# Side-chain changes in a nanobody against an HPr family phosphocarrier protein

The target was an HPr family phosphocarrier protein from Eubacteriales: MTKVRISFWDMDSIIKFMEITGTYSYNMELSCGNYVVDAKSVLAVFAMRTARNLELRIHSSECDDLLRDLEVYRDQWKLEHETMAIC

The starting binder was a nanobody (VHH): QVQLVESGGGLVQPGGSLRLSCAASGITFDLYIMGWYRQAPGKQRELVARSLEDGGISYADSVKGRFTISRDNDKSTVYLQMNSLKPEDTAVYYCNIIEFDEDSYEAYESWGQGTQVTVSS

Computed backbone of the complex, before any changes:
């Protein structure tokens, strides 16, 4: 399982993220604290839009194609690394 | 208030094809997602296919390669071409729209009444 911290910054970033997660067949979950949702569920992902410390859980150890598409979301994660948001 | 009108359901033999259409009216927001869900007797409603606003497309694994979703944004219409139909595809098929209010950051979901697809020999 691969884990990636991600952040959203506007409506377009949320929708583009869901386009990316919907393109791949990996099972993926988005978590914030104790809340875990399907990363392909539009309403569930949108409900987590204000969280600042989201973790994408990818049920594969080899997902470099997905990780390349998610690069912009991972860079946002690095800037917020020392600031934890509680969902 | 969004209204969704599904059409194209019916009775078909295994291996047959159907094309579903869903026309939306009363859309208020520029940004929306449309898709198809289905519910077989005694089962939970499940996603079949979804067309995102930027052209991204998602399919359930059970229909990949057999079903094709397409979207006509000028007509606010989504289509589902169903080929190589199996008895397991028998269900009520529902059209769904999720609108996004970019000003308030709220989402609004609406459903159609459903159209029956029956695959039986």
């Amino acid at each position: 399982m691969t884990k990636v911290r991600i952040s959203f910054w506007d409506m377009d970033s949320i929708i583009k993220f869901m386009e990316i997660t919907g393109t791949y067949s990996y099972n993926m979950e988005l978590s914030c604290g104790n809340y875990v949702v399907d990363a392909k569920s539009v309403l569930a992902v949108f409900a987590m839009r204000t969280a600042r410390n989201l973790e994408l859980r990818i049920h594969s150890s080899e997902c470099d194609d997905l990780l390349r598409d998610l690069e912009v979301y991972r860079d946002q994660w690095k800037l917020e690394h020392e600031t934890m948001a509680i969902c | 208030q969004v209204q969704l009108v599904e059409s194209g359901g019916g009775l078909v033999q295994p291996g047959g094809s159907l094309r579903l259409s869903c026309a939306a009216s009363g859309i208020t927001f520029d940004l929306y997602i449309m898709g198809w869900y289905r519910q077989a007797p005694g089962k939970q409603r499940e996603l079949v296919a979804r067309s995102l606003e930027d052209g991204g497309i998602s399919y359930a694994d059970s229909v990949k390669g057999r079903f094709t979703i397409s979207r006509d944004n000028d007509k606010s219409t989504v289509y589902l071409q169903m080929n190589s139909l199996k008895p397991e595809d028998t269900a009520v098929y529902y059209c769904n729209i999720i609108e996004f209010d970019e000003d308030s950051y709220e989402a609004y979901e609406s459903w159609g009444q459903g159209t029956q697809v029956t695959v039986s020999s």

Residues are numbered sequentially along each chain, without an antibody numbering scheme. All structures and effects on binding described here were computed by a structure prediction model, and none was measured at the bench.

The site was mostly helical. Target residues M11, I15, M18, V42, L43 and F46 offered a hydrophobic surface, accompanied by E19, G22 and the loop residues K40 and R49. The starting design, which was the first baseline, met it with CDR1 (L31, I33), CDR2 (R50, L52, D54) and CDR3 (I98, F100, E102, Y105, A107, E109).

## Step 1: L31M

L31M in CDR1 was predicted to be tolerated. Leucine lay against target M11 and I15, and the similarly hydrophobic but more flexible methionine did the same. The baseline kept leucine.

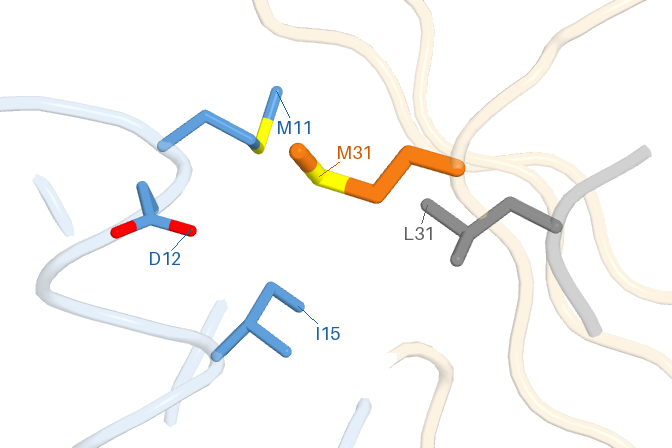
L31M beside target M11, D12 and I15, with the old side chain gray, the new one orange and target residues blue. Here and below, any dashes link polar atoms that lie close in one sampled model; a bond that most other predictions lack is treated as absent in the text.

## Step 2: S58N

With S58N in CDR2, predicted affinity rose. Serine had only grazed target G22, whereas asparagine rested against it and hydrogen-bonded to the backbone of target E19. The longer amide probably bridged a gap that the short hydroxyl could not. This became the baseline.

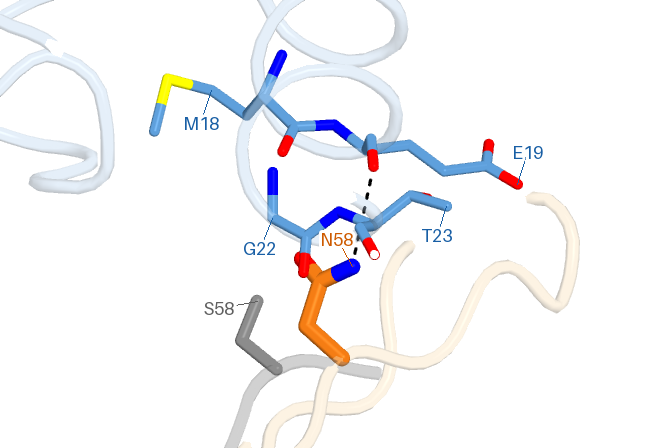
S58N with target M18, E19, G22 and T23.

## Step 3: E106Y

E106Y in CDR3 was predicted to weaken binding and was dropped. Glutamate had skimmed target F46, and tyrosine only skimmed F46 and R49, so the ring found no real seat. Binder R50 gained contact with target V42, and nothing in these contacts explained the loss.

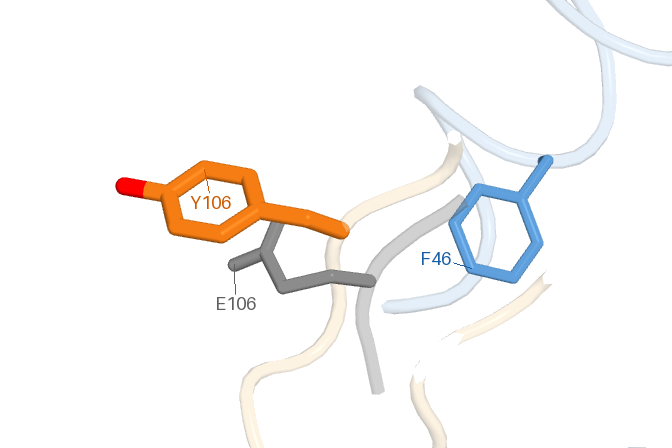
E106Y beside target F46.

## Step 4: N58A/Y105N/E106D

N58A/Y105N/E106D was predicted to be severely damaging and was discarded. The binder could no longer be placed reliably. Alanine could not supply N58's side-chain hydrogen bond to target E19, and asparagine lacked the ring that Y105 had laid against target M11 and R49. Either loss may have mattered, as may the shorter acid at 106.

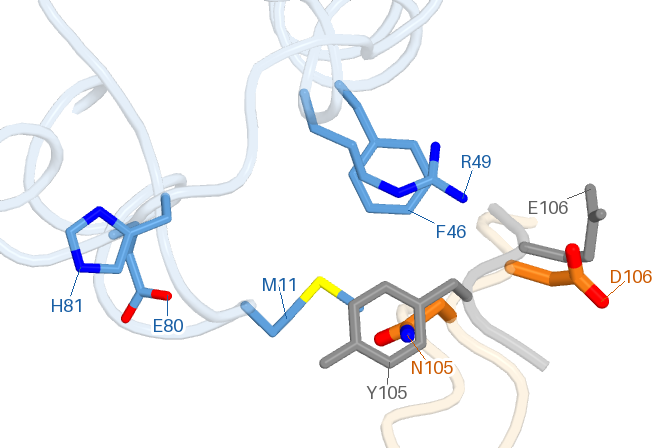
Y105N and E106D with target M11, F46, R49, E80 and H81.

## Step 5: R50D/N58D/I98K

Predicted affinity fell sharply with R50D/N58D/I98K, leaving no trustworthy model of the complex. In the baseline, which was retained, R50 hydrogen-bonded to the target backbone at M18 and K40, N58 did so at E19, and I98 covered target V42 and L43. Aspartate cannot donate side-chain hydrogen bonds, and lysine's charge suits a hydrophobic patch poorly, so each change was a plausible cause.

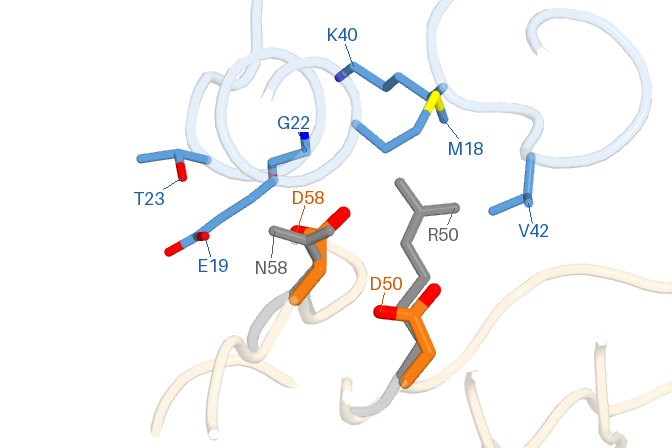
R50D and N58D, laid onto the earlier design's pose, with target M18, E19, G22, K40 and V42.

## Step 6: L31M

On the baseline carrying N58, L31M left predicted affinity about level. Methionine held onto target M11 but lost leucine's contact with I15, apparently at little cost. The change was not adopted.

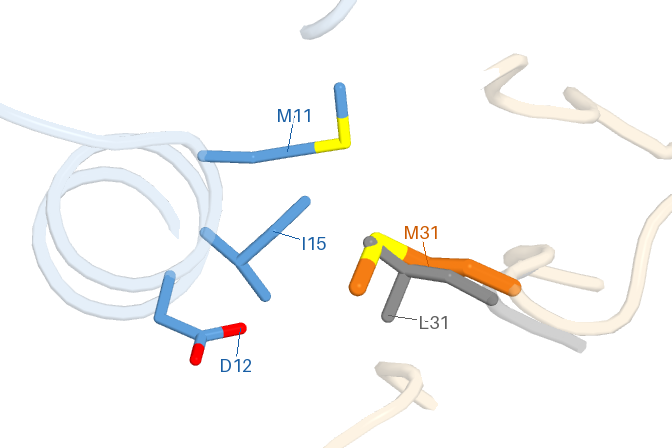
L31M near target M11, D12 and I15.

## Step 7: I33V/Y105F

I33V/Y105F was predicted to be tolerated, and the baseline stood. The shorter valine lost steady contact with target V42. Phenylalanine preserved tyrosine's contacts with target M11 and R49, including the backbone hydrogen bond, and added I14, suggesting that the hydroxyl was dispensable. Binder D61 also gained a hydrogen bond to target S25, so gains and losses may have cancelled.

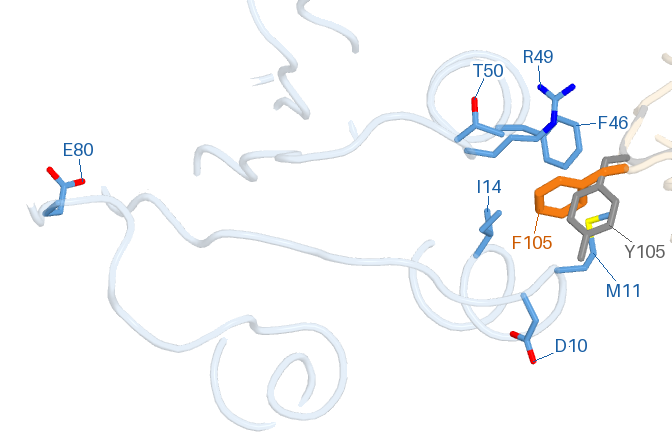
Y105F among target D10, M11, I14, F46 and R49.

## Step 8: I33P

The modelled interface deteriorated badly with I33P, which was rejected. Isoleucine had leaned on target V42, and the variant had no dependable placement. Since valine had given up that contact without net harm, albeit alongside Y105F, the likelier problem was proline itself, which restricts the backbone and removes its amide hydrogen.

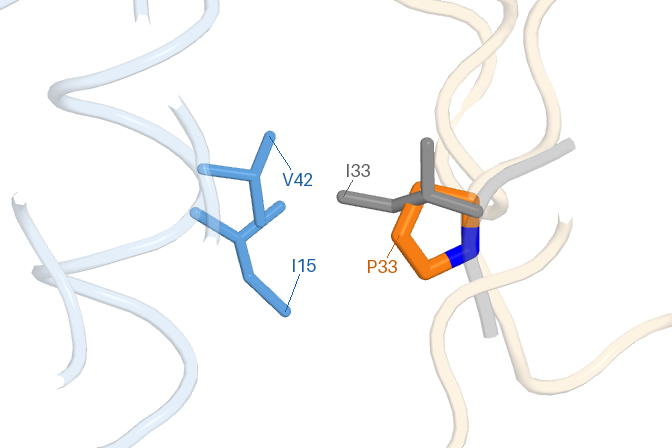
I33P, laid onto the earlier design's pose, with target I15 and V42.

## Step 9: F100L/Y105P

F100L/Y105P in CDR3 was predicted to be advantageous and became the baseline. Both positions made less contact. F100 had reached target M11, I15, V42 and F46, while leucine kept only F46. Proline merely brushed target F46, A47 and R49, without tyrosine's backbone hydrogen bond, and binder L31 lost target I15.

However, binder E102 and S104 gained backbone hydrogen bonds to target R49. Smaller side chains and a stiffer backbone may have let the loop settle differently, although neither change could be credited alone.

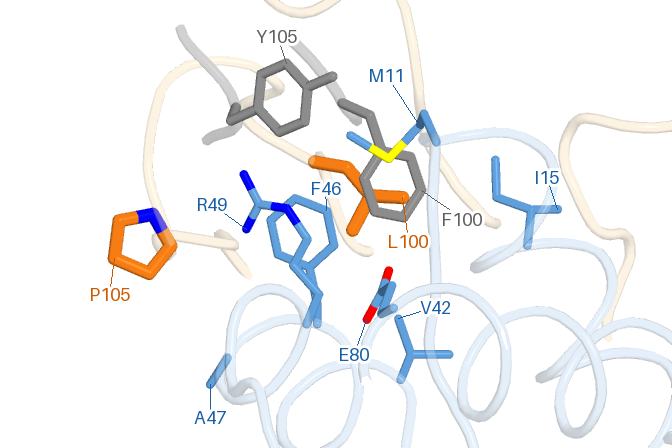
F100L and Y105P with target M11, I15, V42, F46, A47 and R49.

## Step 10: I33M

Predicted affinity was lower with I33M, so isoleucine stayed. Methionine retained target V42 and extended to I15, but binder E102 lost its backbone hydrogen bond to target R49. The longer side chain may have nudged the neighboring loops out of their preferred fit.

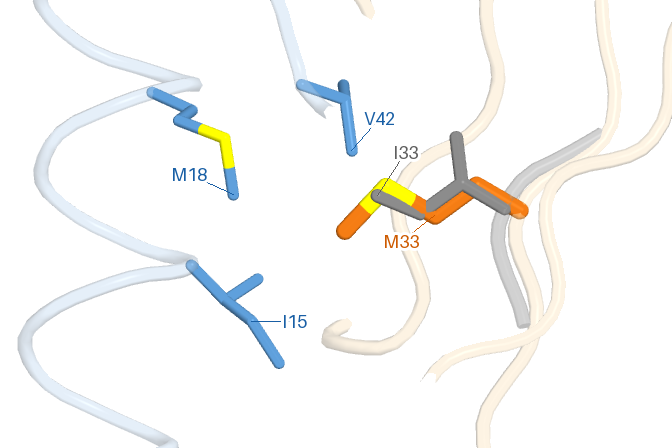
I33M with target I15, M18 and V42.

## Step 11: G56N

G56N in CDR2 was predicted to be neutral and was not carried forward. Asparagine made fuller contact with target E19 than glycine had, while binder E53 came close to the like-charged target D12. That repulsion may have offset any benefit.

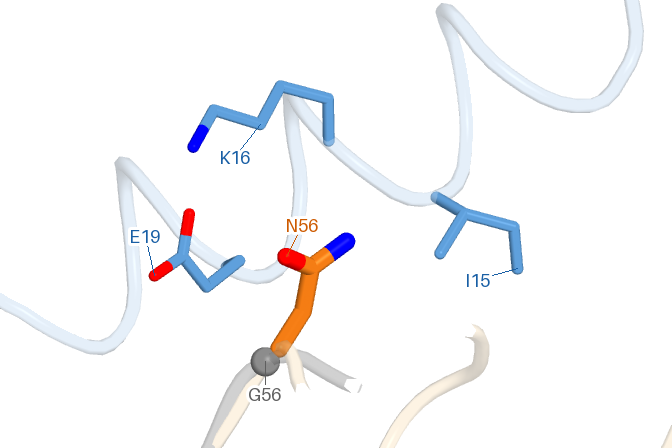
G56N with target I15, K16 and E19.

## Step 12: D54Y/L100W/D101E

D54Y/L100W/D101E was predicted to weaken binding greatly, gave no reliable binding geometry and was set aside. D54 had sat against target I15 near the like-charged E19, L100 had rested on F46, and D101 had been peripheral. Any relief of repulsion was perhaps outweighed by the bulk of the new rings, but the individual effects were not separable.

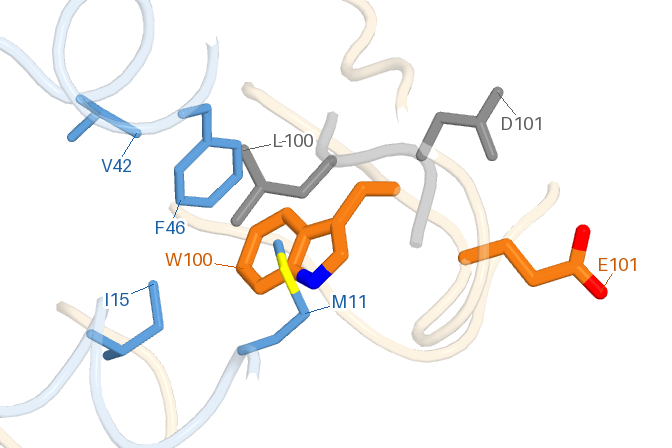
L100W and D101E with target M11, I15, V42 and F46.

## Step 13: E53L/N58L/E102Y

Predicted affinity was far lower for E53L/N58L/E102Y, and the baseline was unchanged. E53 had made only glancing contact with target I15, but N58 had hydrogen-bonded to E19, and E102 had engaged M11 and R49. Losing the amide at 58 was one reasonable suspect, although the variant's position was too uncertain to show new contacts.

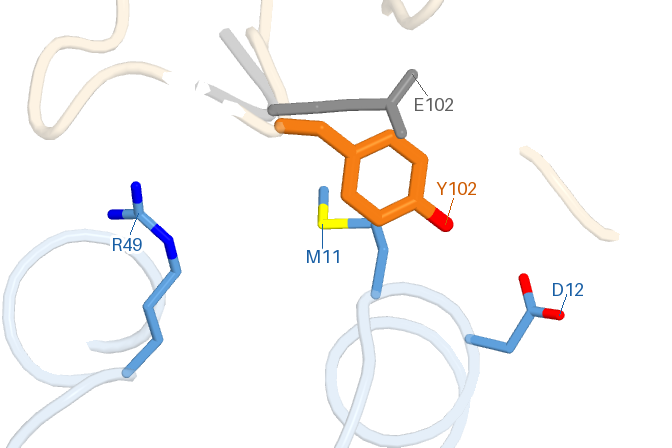
E102Y with target M11, D12 and R49.

## Step 14: L31M/E53S/D101S

The modelled interface improved with L31M/E53S/D101S, making it the baseline. M31 reached target I15 as well as M11, while both serines stayed at the fringe, like the acids before them. Binder L52 gained target M18 and binder L100 gained V42, though E102 lost its backbone hydrogen bond to target R49.

L31M alone had been neutral on earlier baselines, so the gain may have depended on the altered CDR3 or on shedding negative charge near a site bearing D12 and E19.

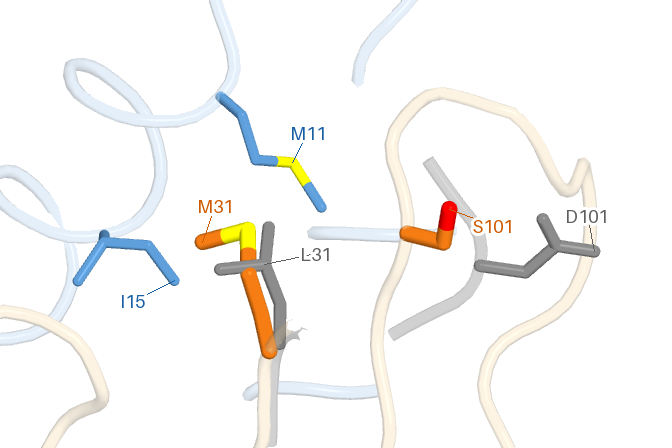
L31M and D101S with target M11 and I15.

## Step 15: L52F/I98T

L52F/I98T was predicted to be highly damaging and was rejected. F52 added target I15 to leucine's M18 and E19 contacts, and binder D54 traded I15 for a salt bridge with target K16. The smaller, more polar T98 kept target V42 but lost L43. Poorer hydrophobic cover at 98 or crowding at 52 could have outweighed the additions.

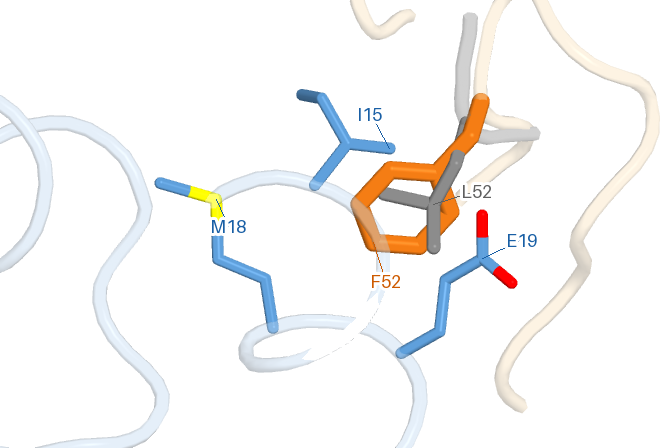
L52F with target I15, M18 and E19.

## Step 16: E109I

With E109I in CDR3, predicted affinity fell steeply, and glutamate stayed. Both side chains lay against target L43. Elsewhere, binder L52 lost target M18 and binder D61 gained a hydrogen bond to target S25, which hardly explained so large a drop. Glutamate's charge or unbranched stem may have supported the loop's shape.

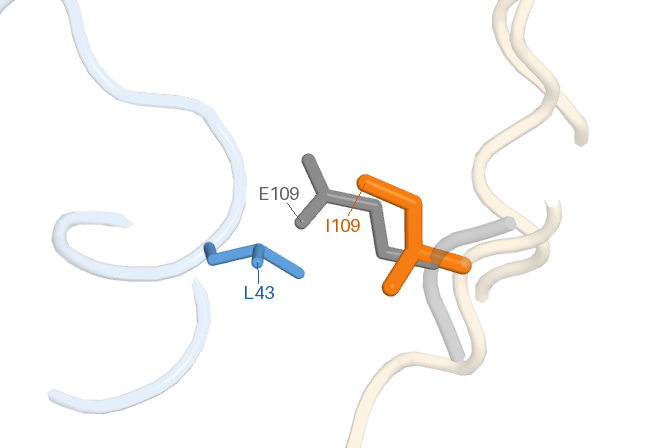
E109I beside target L43.

## Step 17: N58T/S101L/P105W

N58T/S101L/P105W was predicted to weaken binding severely and was not kept. Tryptophan spread across target D10, M11, I14, F46 and R49, with a backbone hydrogen bond to R49, while L101 remained marginal. T58 touched target E19 and G22 but lacked asparagine's hydrogen bond, and binder R50 lost its bond to target M18.

Binder M31 also lost target I15, and L100 shifted from target V42 to I15. The large ring may have tilted the binder, or threonine may have loosened CDR2 directly.

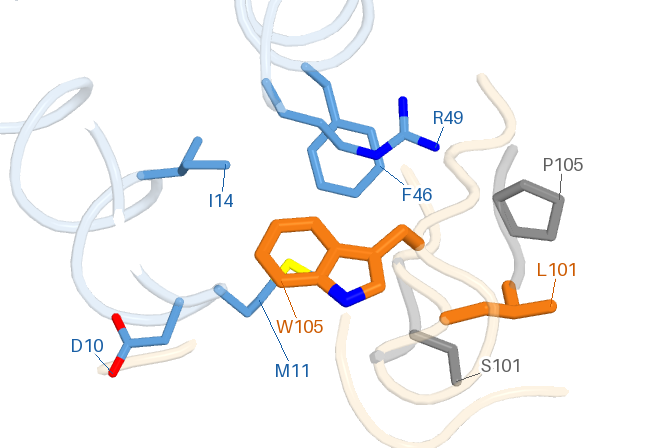
P105W and S101L, with the old binder laid onto the new pose, beside target D10, M11, I14, F46 and R49.

## The resulting design

The best design came from step 14 and carried L31M/E53S/S58N/F100L/D101S/Y105P. Its predicted affinity was far higher than that of the start, with moderate confidence in the modelled interface.

Its sequence was: QVQLVESGGGLVQPGGSLRLSCAASGITFDMYIMGWYRQAPGKQRELVARSLSDGGINYADSVKGRFTISRDNDKSTVYLQMNSLKPEDTAVYYCNIIELSEDSPEAYESWGQGTQVTVSS

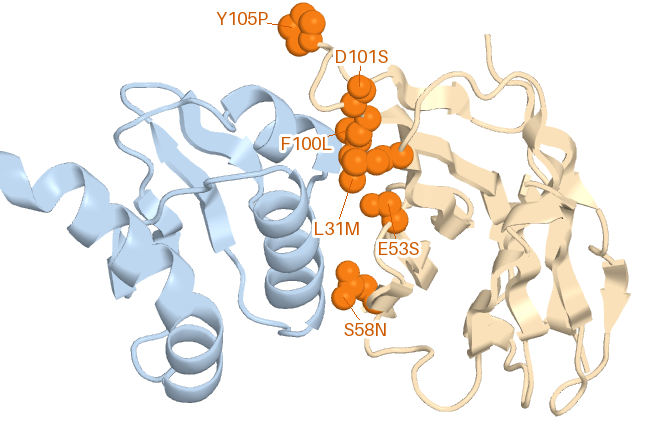
The whole final complex, with the target pale blue, the binder pale orange and side chains that differ from the start as orange spheres.

## What this target wants from a binder

The predictions favored medium-sized aliphatic side chains over the target's hydrophobic surface: binder M31 on M11 and I15, I33 on V42, L52 on M18, I98 on V42 and L43, and L100 on M11, V42 and F46. Binder A107 added cover on target F46, and glutamate at 109 was strongly preferred to isoleucine despite facing target L43.

They also favored hydrogen-bond donors in CDR2 that reached the target backbone, with R50 at M18 and K40 and N58 at E19. In CDR3, L100 together with P105 was preferred to the original aromatic pair, with binder S104 holding target R49 through a backbone hydrogen bond. Serines at the peripheral positions 53 and 101 were favored in combination with M31.

The predictions argued against proline or methionine at 33, tyrosine at 106, and combinations that replaced N58 or made position 98 polar or charged. Added contact was a poor guide by itself, since designs with larger side chains at 33, 52 or 105 could touch more of the target there and still have lower predicted affinity.